# Mutating a minibinder against Sm D2

The target is small nuclear ribonucleoprotein Sm D2.

Target sequence: MSLLNKPKSEMTPEELQKREEEEFNTGPLSVLTQSVKNNTQVLINCRNNKKLLGRVKAFDRHCNMVLENVKEMWTEVPKSGKGKKKSKPVNKDRYISKMFLRRDSVIMVLRNPLIAGK

Starting binder, a 69-residue minibinder: DDEEIEEFVERLLEENFSEERKKEIRKIDFSSIFKEFEPDPSSIIAEPGSPWVLVKDKKGGEIMFLREN

In silico complex, binder last:
Amino acid sequence: MSLLNKPKSEMTPEELQKREEEEFNTGPLSVLTQSVKNNTQVLINCRNNKKLLGRVKAFDRHCNMVLENVKEMWTEVPKSGKGKKKSKPVNKDRYISKMFLRRDSVIMVLRNPLIAGK
Amino acid sequence: DDEEIEEFVERLLEENFSEERKKEIRKIDFSSIFKEFEPDPSSIIAEPGSPWVLVKDKKGGEIMFLREN
Repeated sequence: MSLLNKPKSEMTPEELQKREEEEFNTGPLSVLTQSVKNNTQVLINCRNNKKLLGRVKAFDRHCNMVLENVKEMWTEVPKSGKGKKKSKPVNKDRYISKMFLRRDSVIMVLRNPLIAGK
Repeated sequence: DDEEIEEFVERLLEENFSEERKKEIRKIDFSSIFKEFEPDPSSIIAEPGSPWVLVKDKKGGEIMFLREN
């Protein structure tokens, strides 16, 4: 029987700990749990139109997280000095060894078992 | 194809997100995602009260979306 169906006011301290574990392992946050457990990468779409590819070192229930070995990716449209048409987007990236990512910047987190982290 | 992607996005966004969040999700390049992710529409999990929506693909990948800031 899942502890997620039981009111917290009726739980012992031990049951509360197990509920938290069940929530992290079976709920939506399991995406982050699996990255930490399996050292696998996640792809994160952020509100500033940047994507982050990295490993989750730590996170909390609000989806604030510490990331490691991050490839930050975005596109830029070069300014066109003479012609305003035909400006092709240019892909940019940079490496960030460690960063803190606030929940309010996160739109989507994708984990694909075929992506990185042998 | 583009119609399948649009149908999936509309089903995802139905009653699951705030209007601000819907605008942000529509900006995501789903065409690029669908090249490597084959979503199972029946796997969309959006429980009441949860701040998250979970989608699984047919190959074992997972996506979580934040409903609100």

Every structure here is a prediction, and every verdict on binding is computed from those structures rather than measured.

## Round 1: D1G

After D1G, does the binder hold the target more or less avidly? Apparently neither; predicted binding looks unchanged. Asp1 sits at the binder's loose amino terminus with no lasting target contact, and glycine makes none either. The lost charge seems to matter little here, and the starting design remains the parent, the design on which the next mutation is made.

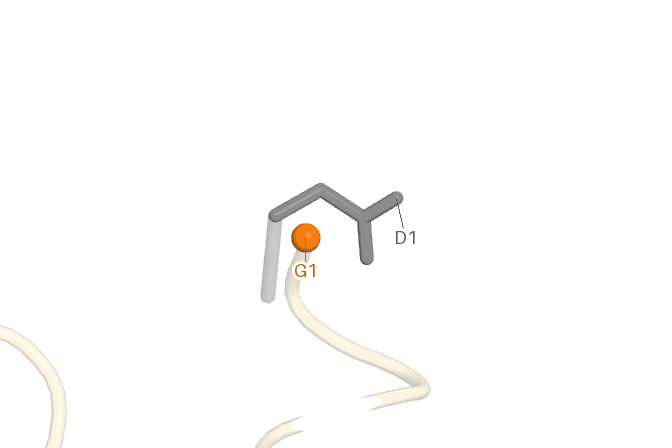
D1G, with no target residue near enough to draw; close-ups show the old side chain in gray, the new in orange and target residues in blue. Throughout, dashed lines are the polar contacts of just the one model drawn; some don't hold up in repeat predictions, and the text doesn't count them.

## Round 2: E20L/G61S

Is E20L/G61S bad news for binding? Yes, predicted binding is weaker. The binder's Glu20, in helix 2, grazes target Arg47, while its Gly61, in strand 2, brushes target Arg111, Asn112 and Pro113. The variant cannot be placed reliably on the target. Leucine may forfeit a charge attraction, or serine may strain a backbone suited to glycine, but the pair hides which matters. Both are dropped.

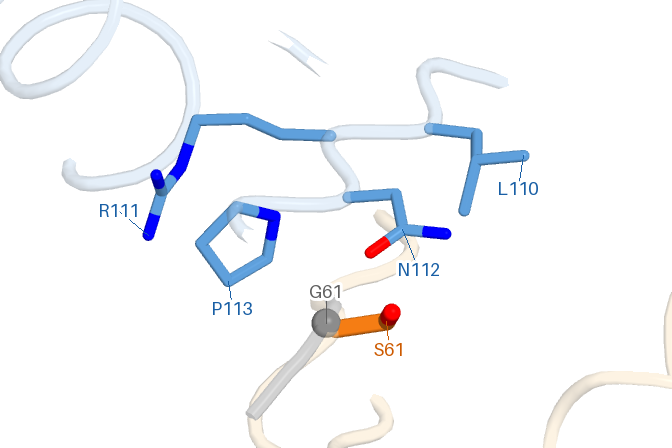
G61S beside target Leu110, Arg111, Asn112 and Pro113.

## Round 3: F65Y

Does F65Y bring stronger binding than the parent's? No, predicted binding weakens sharply. Phe65, in the binder's strand 2, rests against target Met108, and with tyrosine no dependable complex emerges. The only addition is a hydroxyl, which suggests that this greasy spot lacks either room or a hydrogen-bond partner for it. Phe65 stays.

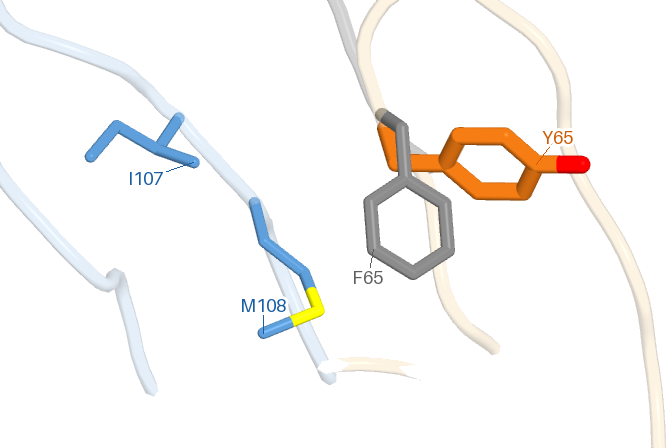
F65Y with target Ile107 and Met108.

## Round 4: G60D

With G60D, is the target bound more or less avidly? Much less avidly, the prediction says. The binder's Gly60 opens strand 2 and lightly touches target Arg111 and Pro113. An acid near an arginine sounds attractive, yet the variant's placement becomes uncertain. Perhaps this position needs glycine's small size or backbone freedom. The parent is kept.

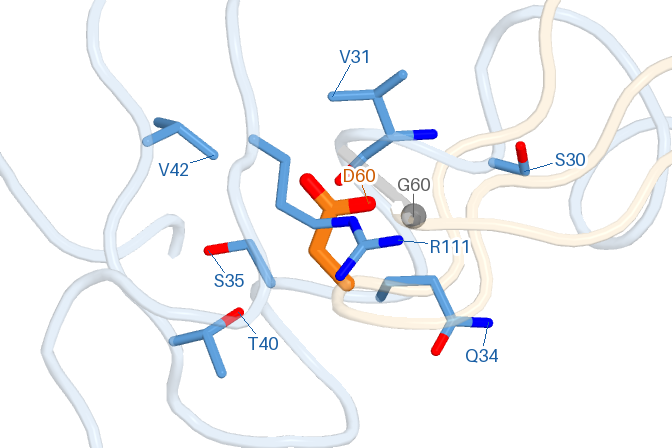
G60D laid onto the parent's pose, near target residues including Val31, Gln34 and Arg111.

## Round 5: R21P

Does R21P spell trouble for binding? Yes, serious trouble in the model. Arg21, in the binder's helix 2, hydrogen-bonds to the backbone of target Val106; the proline variant has no trustworthy binding geometry. Proline cannot donate that bond and tends to disrupt helices, so either effect could be responsible. Arg21 is retained.

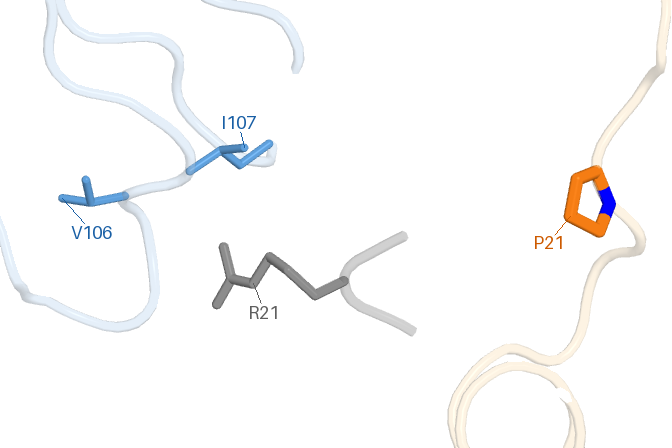
R21P laid onto the parent's pose, beside target Val106 and Ile107.

## Round 6: F30L

Does F30L make the binder stronger than its parent? Yes, stronger binding is predicted. Phe30, in the binder's helix 3, has no steady target contact, whereas leucine just reaches target Met108. Elsewhere, binder Gly60 gains a backbone hydrogen bond to target Arg111 and binder Leu66 meets target Arg103. Binder Ile33 loosens from target Met108, and binder Trp52 leaves target Cys63.

Leucine's own contact is faint, so the benefit may come from the smaller side chain letting the binder settle differently. This variant becomes the parent.

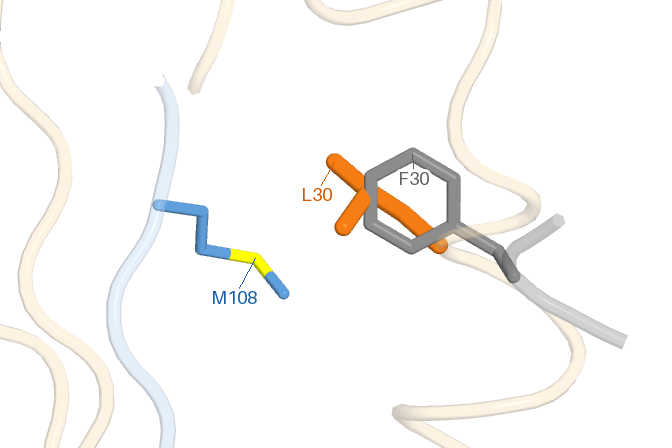
F30L next to target Met108.

## Round 7: K59Q

After K59Q, is the grip tighter or looser? Neither, it seems; computed binding is about the same. Lys59, in the loop between the binder's strands, only skims target Leu114, and glutamine makes no lasting contact. That touch and the positive charge both appear dispensable. The parent stands.

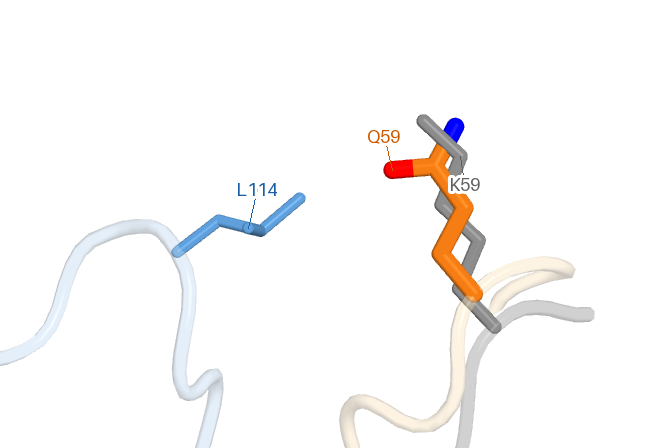
K59Q near target Leu114.

## Round 8: E62S/F65D

Is E62S/F65D bad news for the binder? Yes, predicted binding falls a long way. In the binder's strand 2, Glu62 hydrogen-bonds to target Ser30, lies against Val31, and holds Arg111 by both a backbone hydrogen bond and a salt bridge. Binder Phe65 covers target Met108.

The variant finds no convincing position. Serine cannot form the salt bridge, and aspartate brings charge to a nonpolar contact, so either could do the damage. Neither is kept.

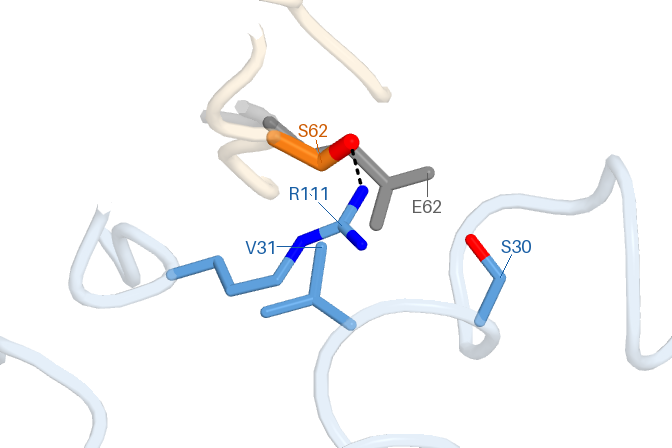
E62S with target Ser30, Val31 and Arg111.

## Round 9: L66N

Does L66N improve on the parent's binding? Yes, the model favors it. Leu66, in the binder's strand 2, nestles against target Cys63, Arg103 and Val106. Asparagine instead hydrogen-bonds to the backbones of target Arg103 and Val106, keeps the backbone pairing with Ile107 and also leans on that residue. Binder Trp52 picks up target Cys63 and Arg103 while leaving Leu29, and binder Glu24 loses its salt bridge to target Arg47.

The likely lesson is that a patch touched by leucine can still offer backbone groups that a short amide satisfies better. L66N joins F30L in the parent.

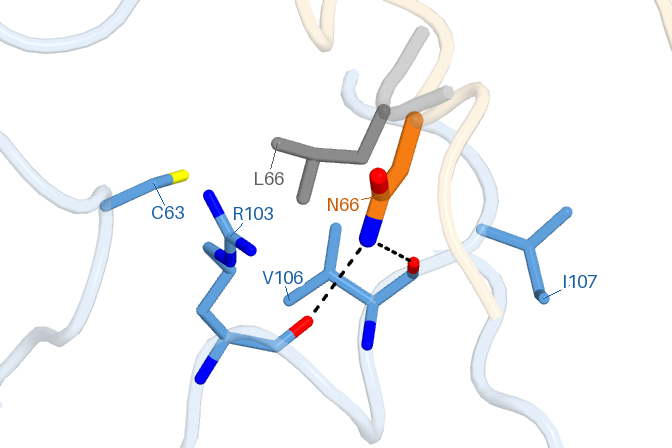
L66N among target Cys63, Arg103, Val106 and Ile107.

## Round 10: I33N

Following I33N, does the binder bind more or less avidly? Far less avidly, by prediction. Ile33, in the binder's helix 3, only grazes target Met108 in the parent, yet asparagine leaves the complex poorly defined. So light a contact hardly explains the loss; isoleucine may also support the binder's own hydrophobic packing. Ile33 stays.

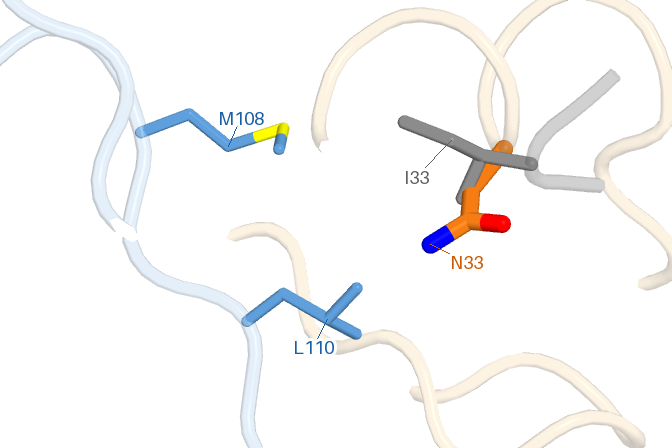
I33N laid onto the parent's pose, near target Met108 and Leu110.

## Round 11: L54I

Does L54I harm binding? No, it is predicted to do neither harm nor good. Leu54, in the binder's strand 1, sits against target Pro28, and isoleucine does the same. Binder Arg21 gains contact with target Ile107, and binder Trp52 with target Leu29, without evident benefit. Either branched shape seems to suit the proline ring, and the parent is unchanged.

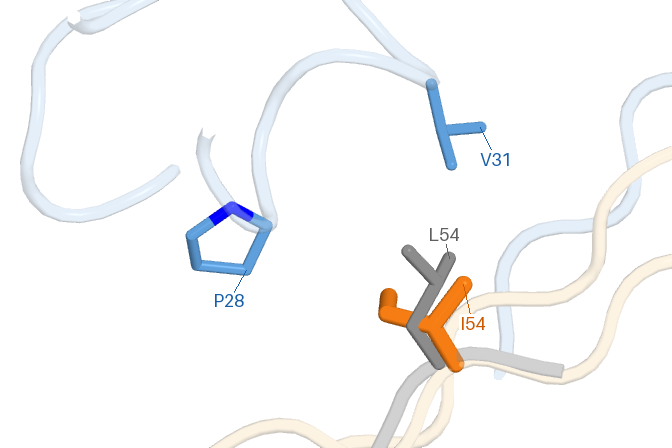
L54I beside target Pro28 and Val31.

## Round 12: L54M/E68K

Does L54M/E68K yield stronger binding than the parent's? No, modelled binding is much weaker. Binder Leu54 contacts target Pro28, and Glu68, in the binder's tail, forms a salt bridge with target Arg103. The variant cannot be docked with any certainty. Turning that attraction into repulsion is a plausible cause, though methionine is not tested alone and may contribute. Both are discarded.

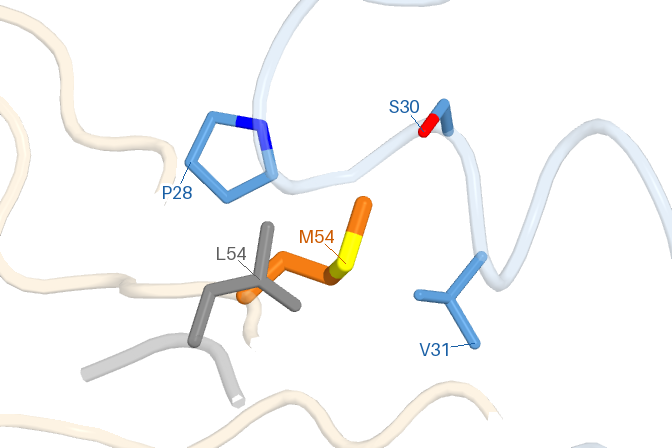
L54M with target Pro28, Ser30 and Val31.

## Round 13: I25R/I63L

After I25R/I63L, is the target held more or less avidly? Much less avidly, the model suggests. Ile25, in the binder's helix 2, brushes target Ile107, and Ile63, in its strand 2, lies across target Met108 and Leu110. No reliable arrangement survives. Arginine puts charge beside a nonpolar residue, while leucine changes the shape and favors strands less than isoleucine does. The blame cannot be divided, and both isoleucines remain.

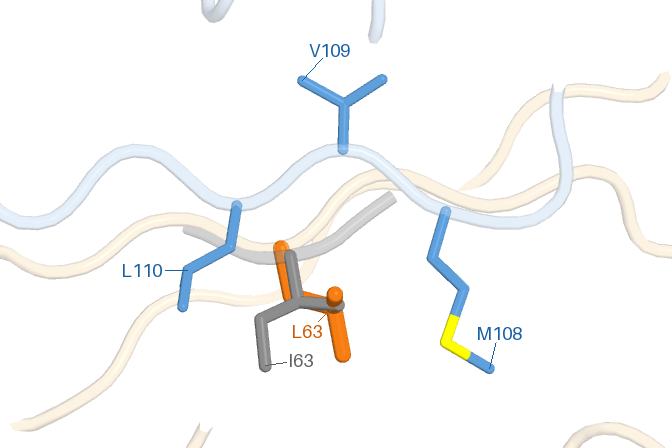
I63L against target Met108, Val109 and Leu110.

## Round 14: P51A

Is P51A bad news for binding? No, the prediction is neither good nor bad. Neither proline nor alanine makes steady target contact from this binder loop. Binder Trp52 gains target Val106, and binder Met64 trades target Leu29 for Leu32. The loop apparently manages without proline's rigidity, and the parent carries on.

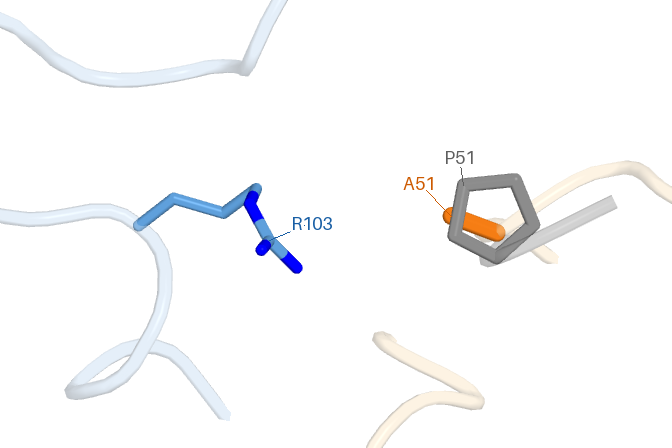
P51A near target Arg103.

## Round 15: R21W/G60Q

Does R21W/G60Q strengthen binding beyond the parent's? No, predicted binding drops steeply. Binder Arg21 now lies near the like charge of target Arg47, and binder Gly60 skims target Arg111 and Pro113. Removing a repulsion might seem helpful, but the variant has no well-defined position. Both sites have already fared badly with other replacements, so tryptophan's bulk, the loss of glycine or both could be responsible. Neither is adopted.

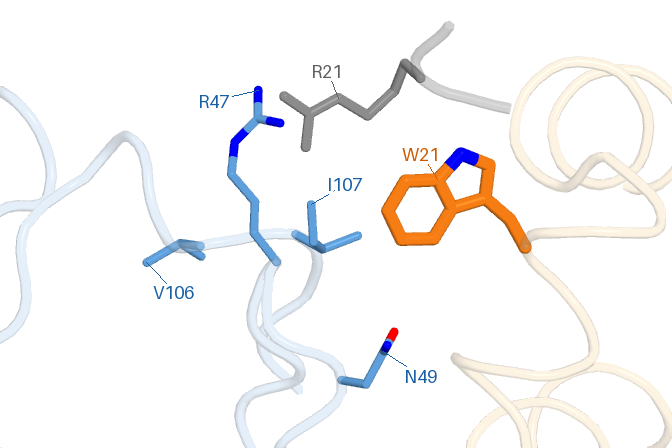
R21W laid onto the parent's pose, with target Arg47, Asn49, Val106 and Ile107.

## Round 16: L12F/D57N

With L12F/D57N, does the binder bind more or less avidly? More avidly, according to the prediction. Position 12, in the binder's helix 1, and position 57, in its strand 1, make no steady target contact before or after. Binder Ile33 does regain a firm contact with target Met108. The effect may pass through the binder's own fold, but the contacts do not explain how, or which mutation matters. Both enter the parent.

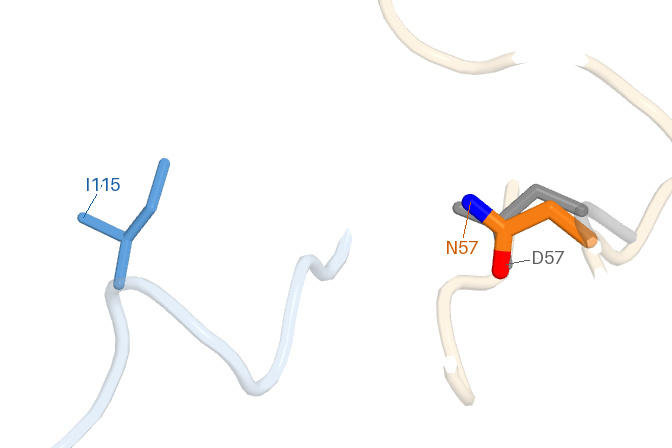
D57N near target Ile115.

## Round 17: F65L

Is F65L a setback for binding? No, predicted binding holds about level. Leucine at binder position 65 rests on target Met108 just as phenylalanine does, while binder Glu24 gains contact with target Arg47 and binder Trp52 with target Val106. Alongside the tyrosine and aspartate variants, this suggests that the site wants a nonpolar side chain, aromatic or not. The parent keeps Phe65.

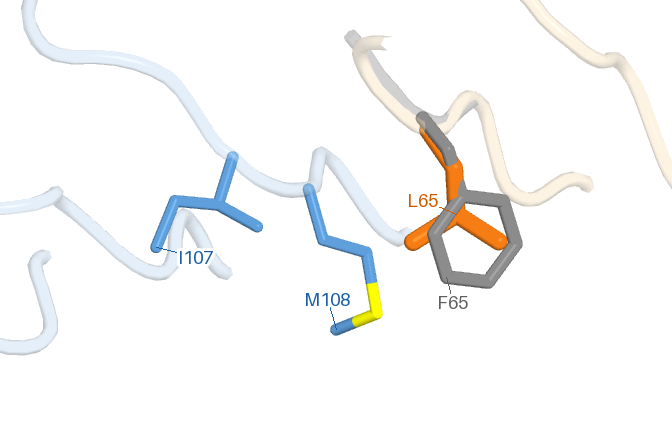
F65L with target Ile107 and Met108.

## Round 18: L30M/L54A

Does L30M/L54A give stronger binding than the parent's? No, computed binding weakens. Methionine at binder position 30 loses leucine's light touch on target Met108, and binder Ile28 loses that residue too. Alanine at binder position 54 still meets target Pro28, now joined by binder Ile45. Binder Glu24 and Trp52 gain target Arg47 and Val106, respectively. Thinner cover over Met108 or a smaller side chain on Pro28 could explain the decline. Neither mutation is kept.

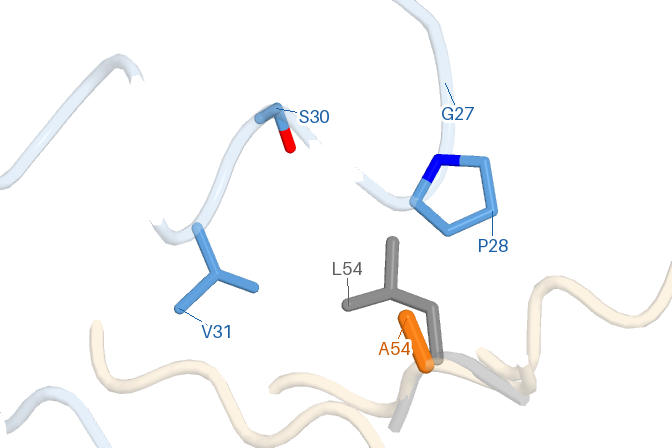
L54A beside target Gly27, Pro28, Ser30 and Val31.

## Round 19: I28V/N66W

After I28V/N66W, is binding more or less avid? Less avid, the model indicates. Ile28, in a binder loop, contacts target Asn45, Ile107 and Met108; the shorter valine misses Met108. Tryptophan at binder position 66 lies against target Cys63, Arg103 and Val106 but gives up asparagine's hydrogen bonds, including the backbone pairing with Ile107.

Binder Trp52 also loses target Cys63 and Arg103, and binder Met64 shifts from target Val31 to Pro28. Bulk may be a poor substitute for those hydrogen bonds, though valine could share the blame. The parent is retained.

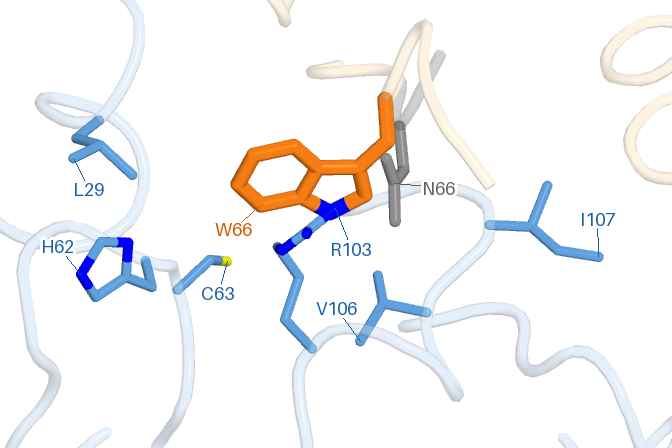
N66W among target Leu29, His62, Cys63, Arg103, Val106 and Ile107.

## What Sm D2 wants from a binder

The best design carries L12F/F30L/D57N/L66N. It has a confidently modelled interface and is predicted to bind far better than the starting design.

Final sequence: DDEEIEEFVERFLEENFSEERKKEIRKIDLSSIFKEFEPDPSSIIAEPGSPWVLVKNKKGGEIMFNREN

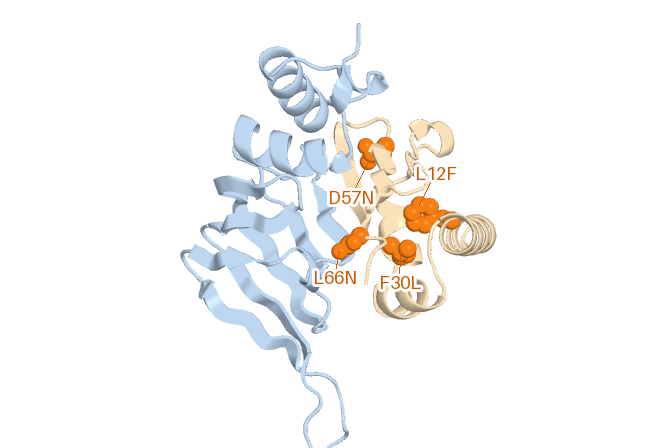
The final complex, with the target in pale blue, the binder in pale orange and the changed side chains as orange spheres.

The predictions favor a binder strand paired with the target's strand, with the backbones of binder Glu62, Met64 and Asn66 bonded to target Arg111, Val109 and Ile107. At position 66 they prefer a small amide that also reaches the backbones of target Arg103 and Val106. Acids at binder positions 62 and 68 complement target Arg111 and Arg103, although neither is tested alone.

Around that strand, they favor nonpolar cover. Binder Ile28, Ile33, Ile63 and Phe65 surround target Met108, with Leu30 preferred to phenylalanine nearby and leucine acceptable at 65. Binder Met64 meets target Val31, Leu32 and Val109. Target Pro28 takes binder Trp52 and either leucine or isoleucine at 54.

The predictions argue against polar side chains at binder positions 33 and 65, against proline at 21, and against replacing Gly60. Paired mutations also counsel caution about removing the acids or putting tryptophan at 21 or 66. Binder positions 1, 51 and 59 appear tolerant of the changes tried, while the gain from L12F/D57N suggests that residues without target contacts can still matter.